Nanobody designs against a Pseudomonas NIPSNAP domain-containing protein

Our target is a NIPSNAP domain-containing protein from Pseudomonas, possibly a single domain of it: MITCHVRYVIDPYQLTEFEAYAKAWLDIVERLGGTHHGYFLPSEGASNIAYCLFSFPSLADYESYRHIALTDPQSTALVESLVQKKFIVSYERSFLRPLLP

We start from this nanobody, numbered sequentially along its chain: EVQLVESGGGVVQPGGSLRLSCAASGFPSNDYVMYWYRQAAGIERELIASILDPRFIGYVDSVKGRFTISRDNSENTMYLQMNSLRAEDTGLYYCAAIQIREVGGVLYYDDLYWGQGTLVTVSS

Predicted starting complex, target first:
């Protein structure tokens, strides 16, 4: 089991666009074989920093998921919107070993 | 410099077939995803098909079973075989591509590259 953590720096004028993008990925990750643990949007503190966590059985499964997502029509529409509007300023991915009960 | 050049558009009757081509050049490797988009008059450009390689192909529902995307890496060319064409398939067809990069075992998107489009008209 491997968990992907993503920290997003969001364009502060496009938080609504980011939220719509994130909602769609909740369903797409699950459909494509992952377990999504949620997006965590700004509440108190920095107004344009968000996080998400999702898991796959292995890094190989994550890599396969990414290739499938590259050709999945729903995922591609989201990526096109992101590339055009640039509501994500930057992001950082980390792959973590989960420690669960 | 990355270039995408579409060809094969034309006028065809309903029920007919047409084959589009997209020649790609300027990518440093074959690690890029290619897409077909179409744009009808007054409508936003829509994705219709995508290919990384034969293992990873996607279609939207409106073209599934009628259109076939393929890619020849030796020719750096993507194709779209369009069968059972309908009036609603009329539009400007664009080739697009995005370079895949690996950083720390993850893939990144930069920008989409676009061709200039090839016109497909389905009319009697």
């Amino acid at each position: 089991m491997i968990t992907c953590h993503v920290r997003y720096v969001i364009d502060p004028y496009q938080l609504t666009e980011f939220e719509a993008y994130a909602k769609a990925w909740l369903d797409i990750v699950e459909r494509l074989g992952g377990t999504h643990h949620g997006y965590f949007l700004p509440s108190e503190g920095a107004s344009n920093i968000a996080y998400c966590l999702f898991s796959f059985p292995s890094l190989a499964d994550y890599e396969s998921y990414r290739h499938i997502a590259l050709t999945d029509p729903q995922s591609t529409a989201l990526v096109e919107s992101l590339v055009q509007k640039k509501f994500i300023v930057s992001y950082e991915r980390s792959f973590l070993r989960p420690l669960l009960p | 410099e990355v270039q995408l050049v579409e060809s094969g558009g034309g006028v065809v009757q309903p029920g007919g077939s047409l084959r589009l081509s997209c020649a790609a050049s300027g990518f440093p490797s074959n690690d890029y995803v290619m897409y077909w988009y179409r744009q009808a008059a007054g409508i936003e450009r829509e994705l219709i098909a995508s290919i990384l390689d034969p293992r990873f192909i996607g279609y939207v529902d409106s073209v599934k079973g009628r259109f076939t995307i393929s890619r020849d890496n030796s020719e750096n060319t993507m194709y779209l075989q369009m069968n059972s064409l309908r009036a609603e398939d009329t539009g400007l067809y664009y080739c697009a591509a995005i370079q895949i990069r690996e950083v720390g075992g993850v893939l990144y998107y930069d920008d989409l590259y676009w061709g200039q489009g090839t016109l497909v008209t389905v009319s009697s």

Every structure and every effect on binding here is computed, not measured.

We begin with S50->R/L107->H/L112->R, which ranks far lower than the start. Originally, the nanobody's S50 hydrogen-bonds to the backbone of target T71, while its L107 lies against target R66 and its L112 against target E80. The variant cannot be placed reliably, so its contacts are unknown, though arginine may be too large for the serine's spot. The start remains our working design.

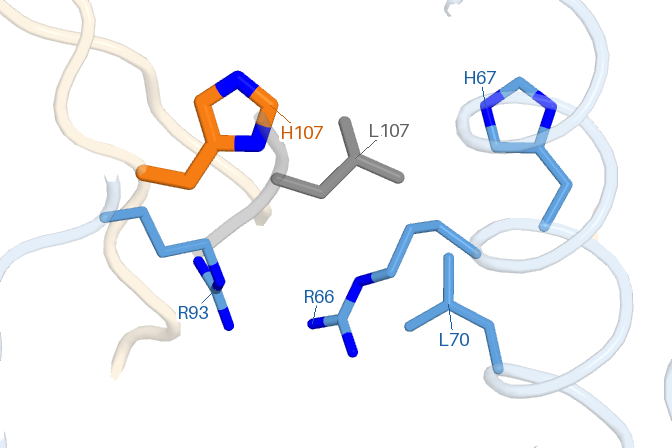
L107->H is overlaid on the earlier pose near target R66, L70 and R93, with the old side chain gray, the new one orange and target residues blue. These views use one predicted model apiece and draw its polar contacts as dashes; the text goes by what most predictions agree on, which may be fewer bonds.

F56->D/Y108->M/Y109->D also ranks far lower. Three nanobody rings go at once: F56 from target H67 and I68, Y108 from target Y91, and Y109 from target L70 and V79. No dependable complex emerges, plausibly because aspartate is a poor partner for largely nonpolar surfaces.

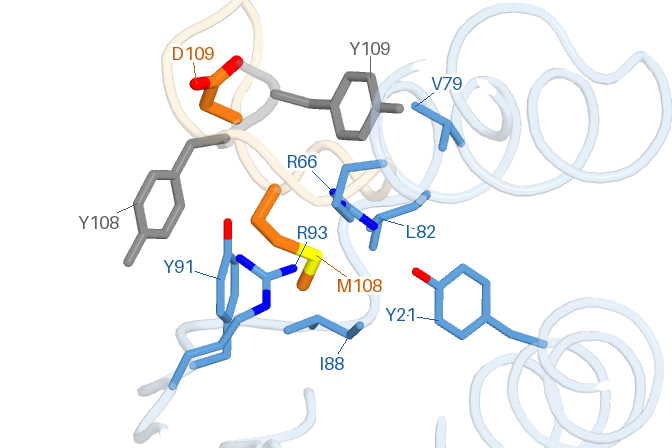
Y108->M/Y109->D is overlaid on the earlier pose near target V79, L82 and Y91.

With F56->Y/G105->K, the design ranks higher. Tyrosine keeps a ring against target H67 and I68, and lysine reaches target L59 where glycine only grazed target Y62. Either substitution could be responsible, and both enter the working design.

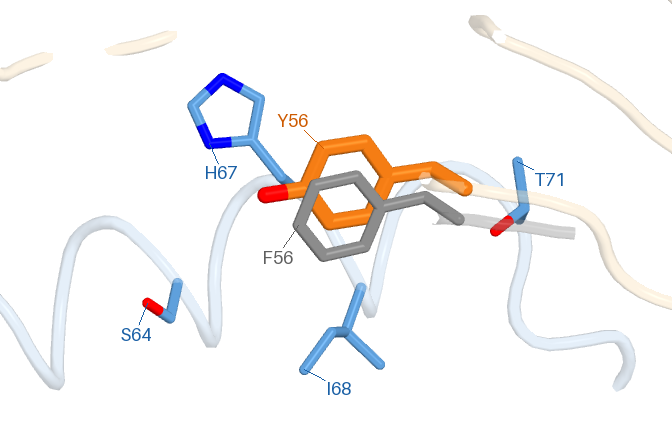
F56->Y appears with target H67, I68 and T71.

Next is Y56->K/I57->T, and it ranks lower. Lysine still meets target H67 but gives up I68, while nanobody residue 57 only brushes target T71 in either form. The missing ring seems the likelier cause, and we keep neither substitution.

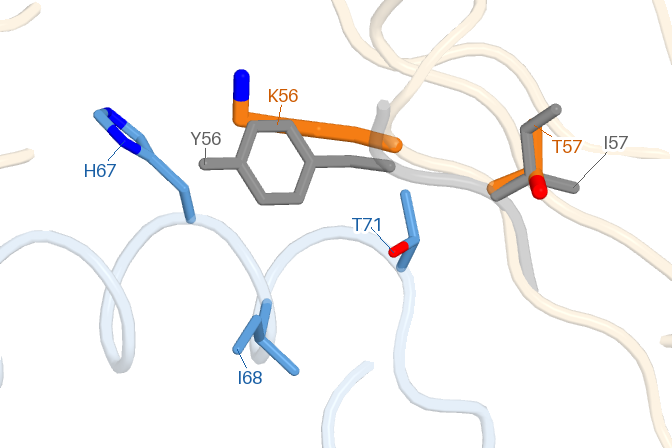
Y56->K/I57->T is shown beside target H67, I68 and T71.

G58->A/V106->Q moves the design higher in the ranking. Alanine's methyl group turns a glancing touch on target T71 into packing. Glutamine rests on target R93, as valine did, and adds a hydrogen bond to its backbone. Both gains are plausible contributors, and we carry both substitutions forward.

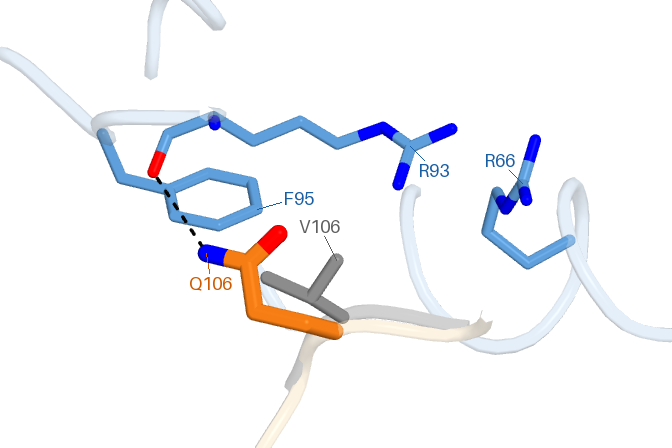
V106->Q is drawn with target R66, R93 and F95.

When we try S50->Y/L107->Q, the result ranks far lower, with no trustworthy placement. In the working design, S50 bonds to target T71, and L107 lies across target R66 and L70, with backbone hydrogen bonds to target R66 and R93. Tyrosine may crowd the first site, and glutamine may be too polar for the second.

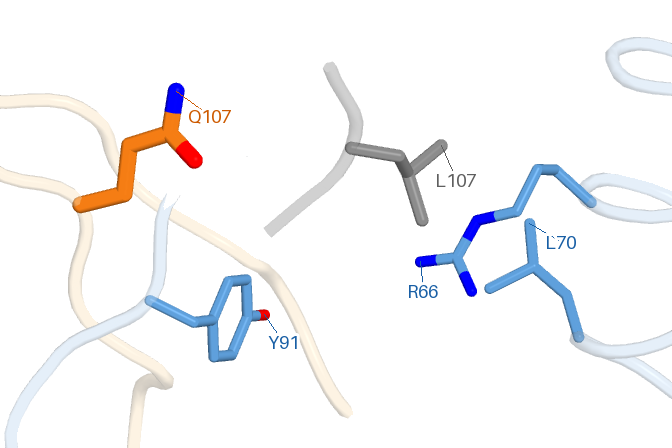
L107->Q is superimposed on the earlier pose beside target R66, L70 and Y91.

Y35->F/Y56->L ranks lower. Phenylalanine stays against target T76 but lacks the hydroxyl that bonded to the backbone of target L70. Leucine holds target H67 and loses I68. A new contact between nanobody A58 and target P73 apparently does not compensate.

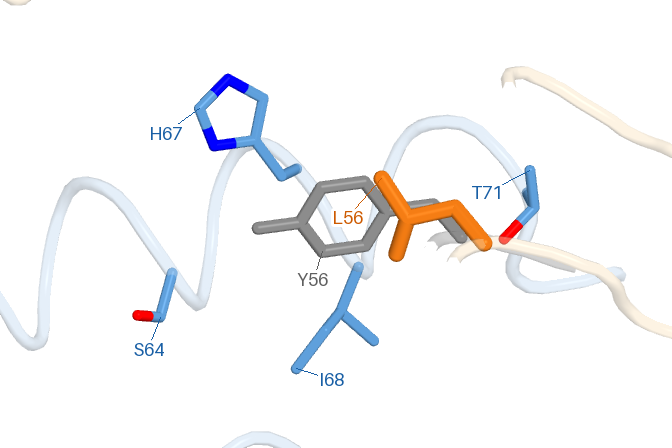
Y56->L appears among target H67, I68 and T71.

For A58->N/L112->F, the ranking is about level. Asparagine adds target P73 to the existing T71 contact, and phenylalanine trades the leucine's partners, target V83 and Q84, for T76 and E80. The effects may be small or may cancel, and the working design stays as it is.

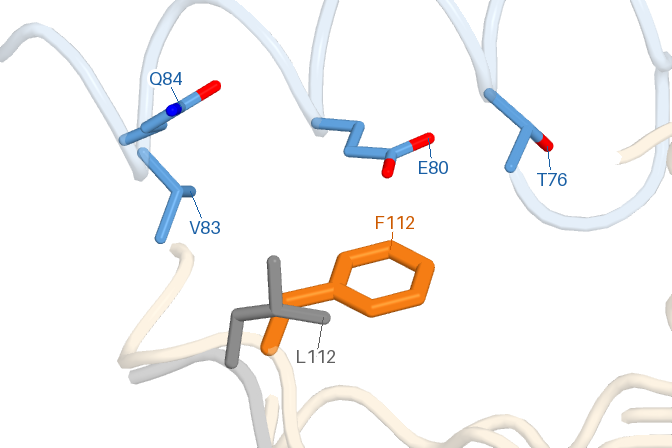
L112->F is shown with target T76, E80, V83 and Q84.

V33->F/Y35->D lands far lower and yields no reliable pose. Both original residues engage target L70, valine by packing and tyrosine by a hydrogen bond to its backbone. Phenylalanine may overfill the valine's space, while aspartate is probably too short to stand in for tyrosine and, when charged, has no hydrogen to donate.

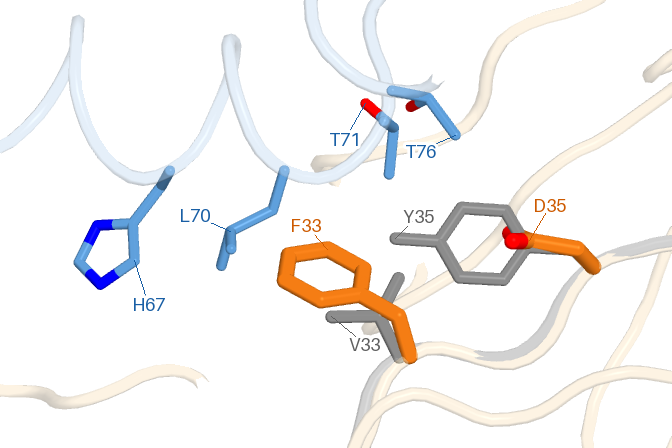
V33->F/Y35->D is laid over the earlier pose near target L70, T71 and T76.

Now take S50->D/Y56->I, which ranks far lower too. It removes the serine hydroxyl at target T71 and the ring on target H67 and I68. The new arrangement is uncertain, but burying a carboxylate against the target's backbone would probably be costly.

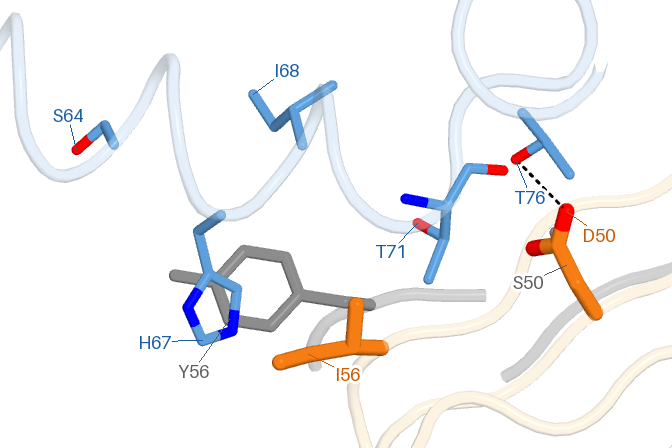
S50->D/Y56->I is drawn beside target H67, I68, T71 and T76.

The design with L52->T/L107->R/Y109->L ranks far lower. Threonine only skims target L70, where leucine packed. Arginine at 107 gains packing and a backbone hydrogen bond with target Y91, but leaves target L70 and brings its positive charge close to target R66. Leucine at 109 meets target L82 and V83 in place of L70 and V79. All three positions thus loosen their hold on target L70, which may compound the repulsion.

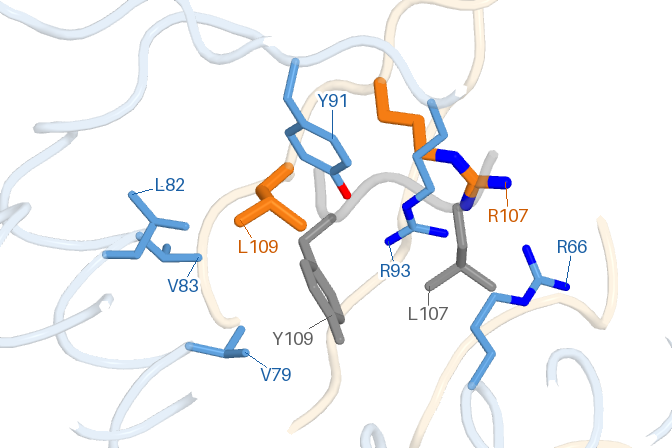
L107->R/Y109->L appears near target R66, L82, V83 and Y91, with the old binder laid onto the new pose.

Y108->F/Y109->R comes out lower. Phenylalanine hardly reaches target Y91, and arginine keeps target V79 but leaves L70. The disturbance seems to spread: nanobody L107 loses its backbone hydrogen bond to target R93, and nanobody L112 and W114 come away from target V83 and E80, respectively.

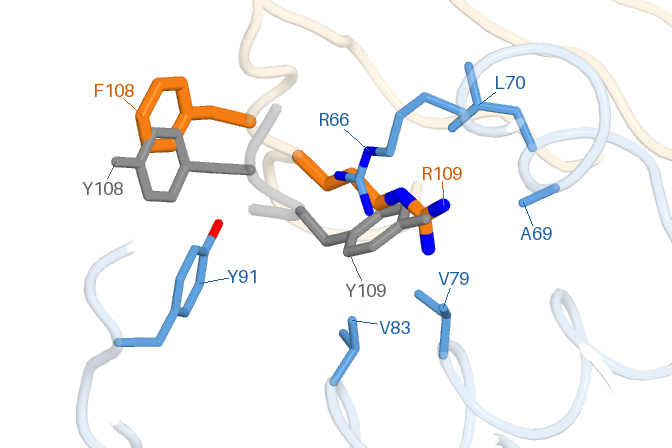
Y108->F/Y109->R is shown with target L70, V79 and Y91.

With Y56->T/K105->R, we again rank lower. Arginine forms a salt bridge with target E63, which lysine only brushed, while threonine exchanges target I68 for T71 and retains H67. It appears that the added charge pair cannot make up for the lost ring.

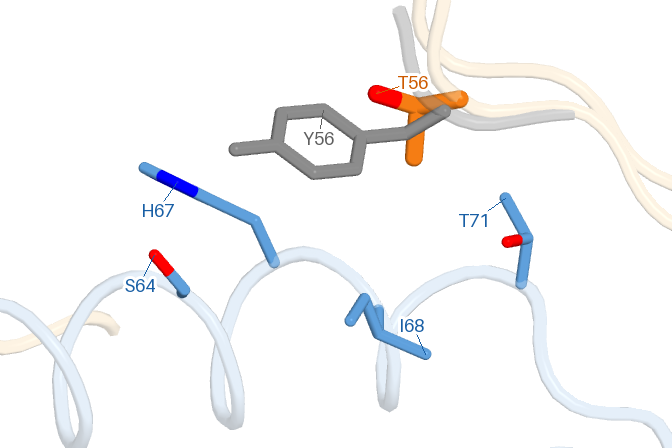
Y56->T sits beside target H67, I68 and T71.

V33->I/Y35->T/I98->V ranks far lower. Isoleucine preserves the contact with target L70, and valine picks up target E80. Threonine, however, loses the tyrosine's hydrogen bond to target L70 and most of its contact with target T76, and nanobody S50 loses its bond to target T71. Losing these neighboring backbone bonds together could explain the size of the drop.

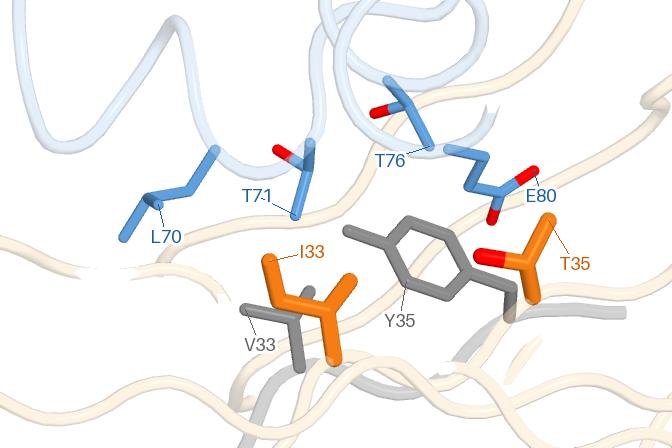
V33->I/Y35->T is drawn with target L70, T71, T76 and E80.

Y35->P/S50->E/I51->Y likewise places far lower. Proline makes no lasting target contact, and glutamate hydrogen-bonds to target T76 instead of the T71 backbone. Nanobody residue 51 remains peripheral. The same two backbone bonds are gone, and a new one from nanobody L107 to target Y91 does not rescue the design.

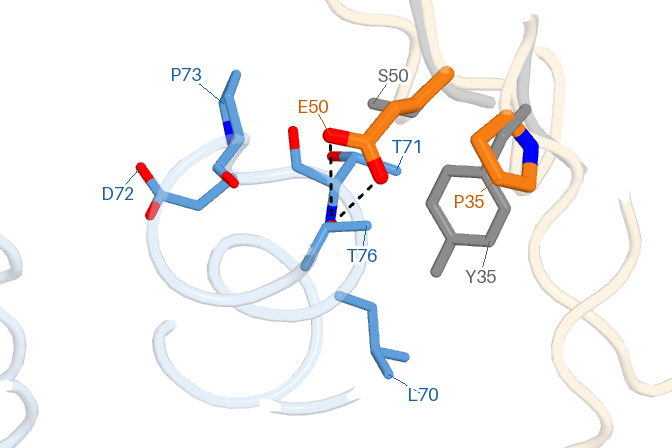
Y35->P/S50->E appears near target L70, T71, P73 and T76.

We turn to I98->L/K105->G/L112->F, which ranks higher. Leucine settles against target V79, which isoleucine scarcely reached, and phenylalanine again takes up target T76 and E80. Glycine gives up only faint contacts, and nanobody L107 gains a backbone hydrogen bond to target Y91. Since L112->F earlier belonged to a level design, nanobody L98 is a tempting explanation, but nothing isolates it. All three substitutions join the working design.

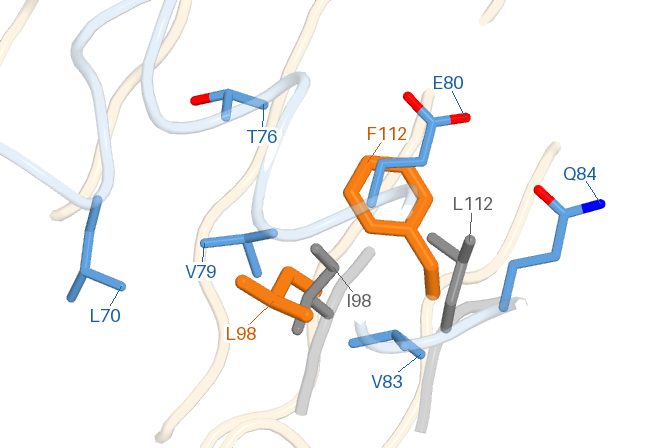
I98->L/L112->F is shown with target T76, V79, E80 and V83.

A58->G/Q106->I/Y108->H ranks lower than this working design. Glycine and isoleucine retain only slight contact with target T71 and R93, respectively. Histidine hydrogen-bonds to target Y91 where tyrosine packed, which seems too little return for the lost packing.

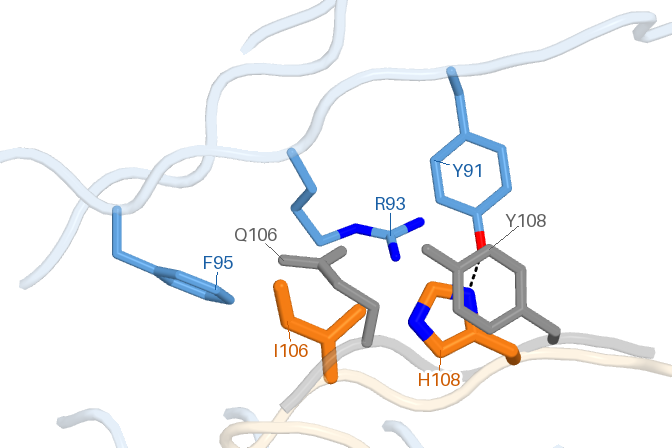
Q106->I/Y108->H is drawn beside target Y91, R93 and F95.

A58->G/Y108->H, with nanobody Q106 left in place, also ranks lower, so the drop does not require Q106->I. Here histidine lies against target Y91, and glycine again all but leaves target T71. The missing methyl, the smaller ring or both could be responsible, and we keep neither substitution.

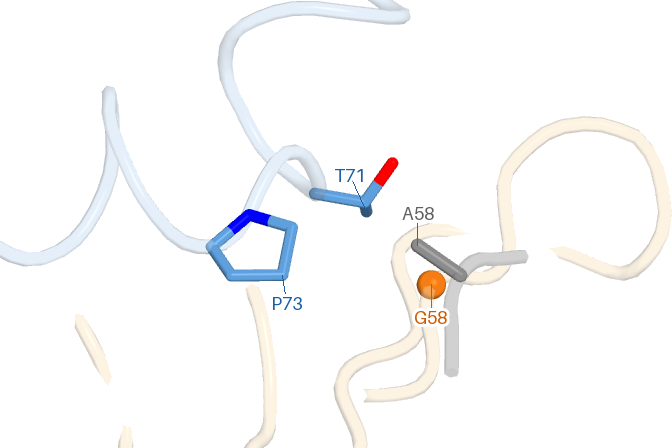
A58->G appears with target T71 and P73.

With Y56->V/Y109->W, the design ranks far lower. Valine rests on target T71 instead of H67 and I68, and tryptophan meets target I88 and Y91 rather than L70 and V79, perhaps because it is too bulky for the tyrosine's place. Nanobody L98 and Q106 also lose their packing on target V79 and R93, respectively. In exchange, nanobody Y37 settles against target E80, and nanobody D111 picks up target V83 and a salt bridge with target K86. These gains apparently fall well short of the lost packing, and the working design is unchanged.

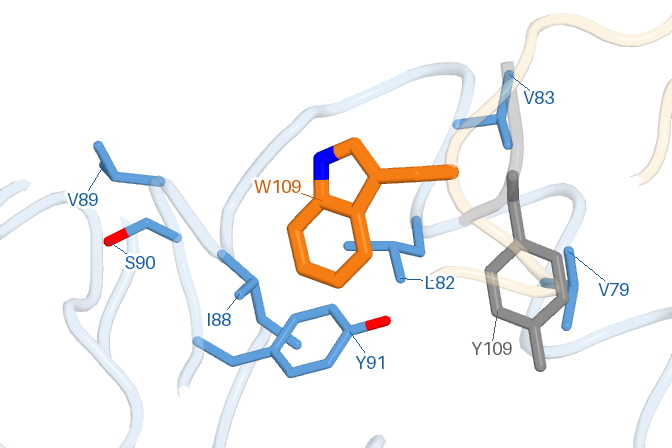
Y109->W is shown with target V79, L82, I88 and Y91.

The best design overall carries F56->Y/G58->A/I98->L/V106->Q/L112->F, with position 105 back at glycine. It ranks far higher than the start and has a confidently predicted interface: EVQLVESGGGVVQPGGSLRLSCAASGFPSNDYVMYWYRQAAGIERELIASILDPRYIAYVDSVKGRFTISRDNSENTMYLQMNSLRAEDTGLYYCAALQIREVGGQLYYDDFYWGQGTLVTVSS

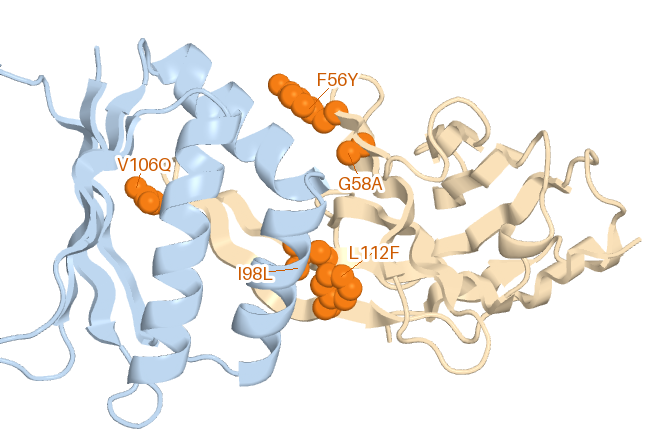
The whole final complex shows the target in pale blue and the nanobody in pale orange, with side chains that differ from the start as orange spheres.

So what does this target want? Because the substitutions come in groups, our answers for single positions are inferences. The predictions favor two nanobody hydroxyls, on Y35 and the small S50, bonding to the backbone of target L70 and T71. Around them they favor nonpolar cover for the target's helices: nanobody V33, I100, L107 and Y109 on target L70, an aromatic ring at 56 across target H67 and I68, and alanine at 58 against target T71. Farther along, nanobody L98 and Y109 share target V79, and nanobody F112 spans target T76 and E80. On the strand, the favored pairings are nanobody Y108 with target Y91 and nanobody Q106 with target R93.

The predictions disfavor bulky or charged residues at nanobody position 50, the loss of tyrosine at 35, and nonaromatic residues at 56. They also disfavor polar or positive residues at 107, beside target R66, and every replacement tried for the tyrosines at 108 and 109. Above all, they favor keeping the backbone hydrogen bonds and close packing around target L70 and T71 over adding a salt bridge elsewhere.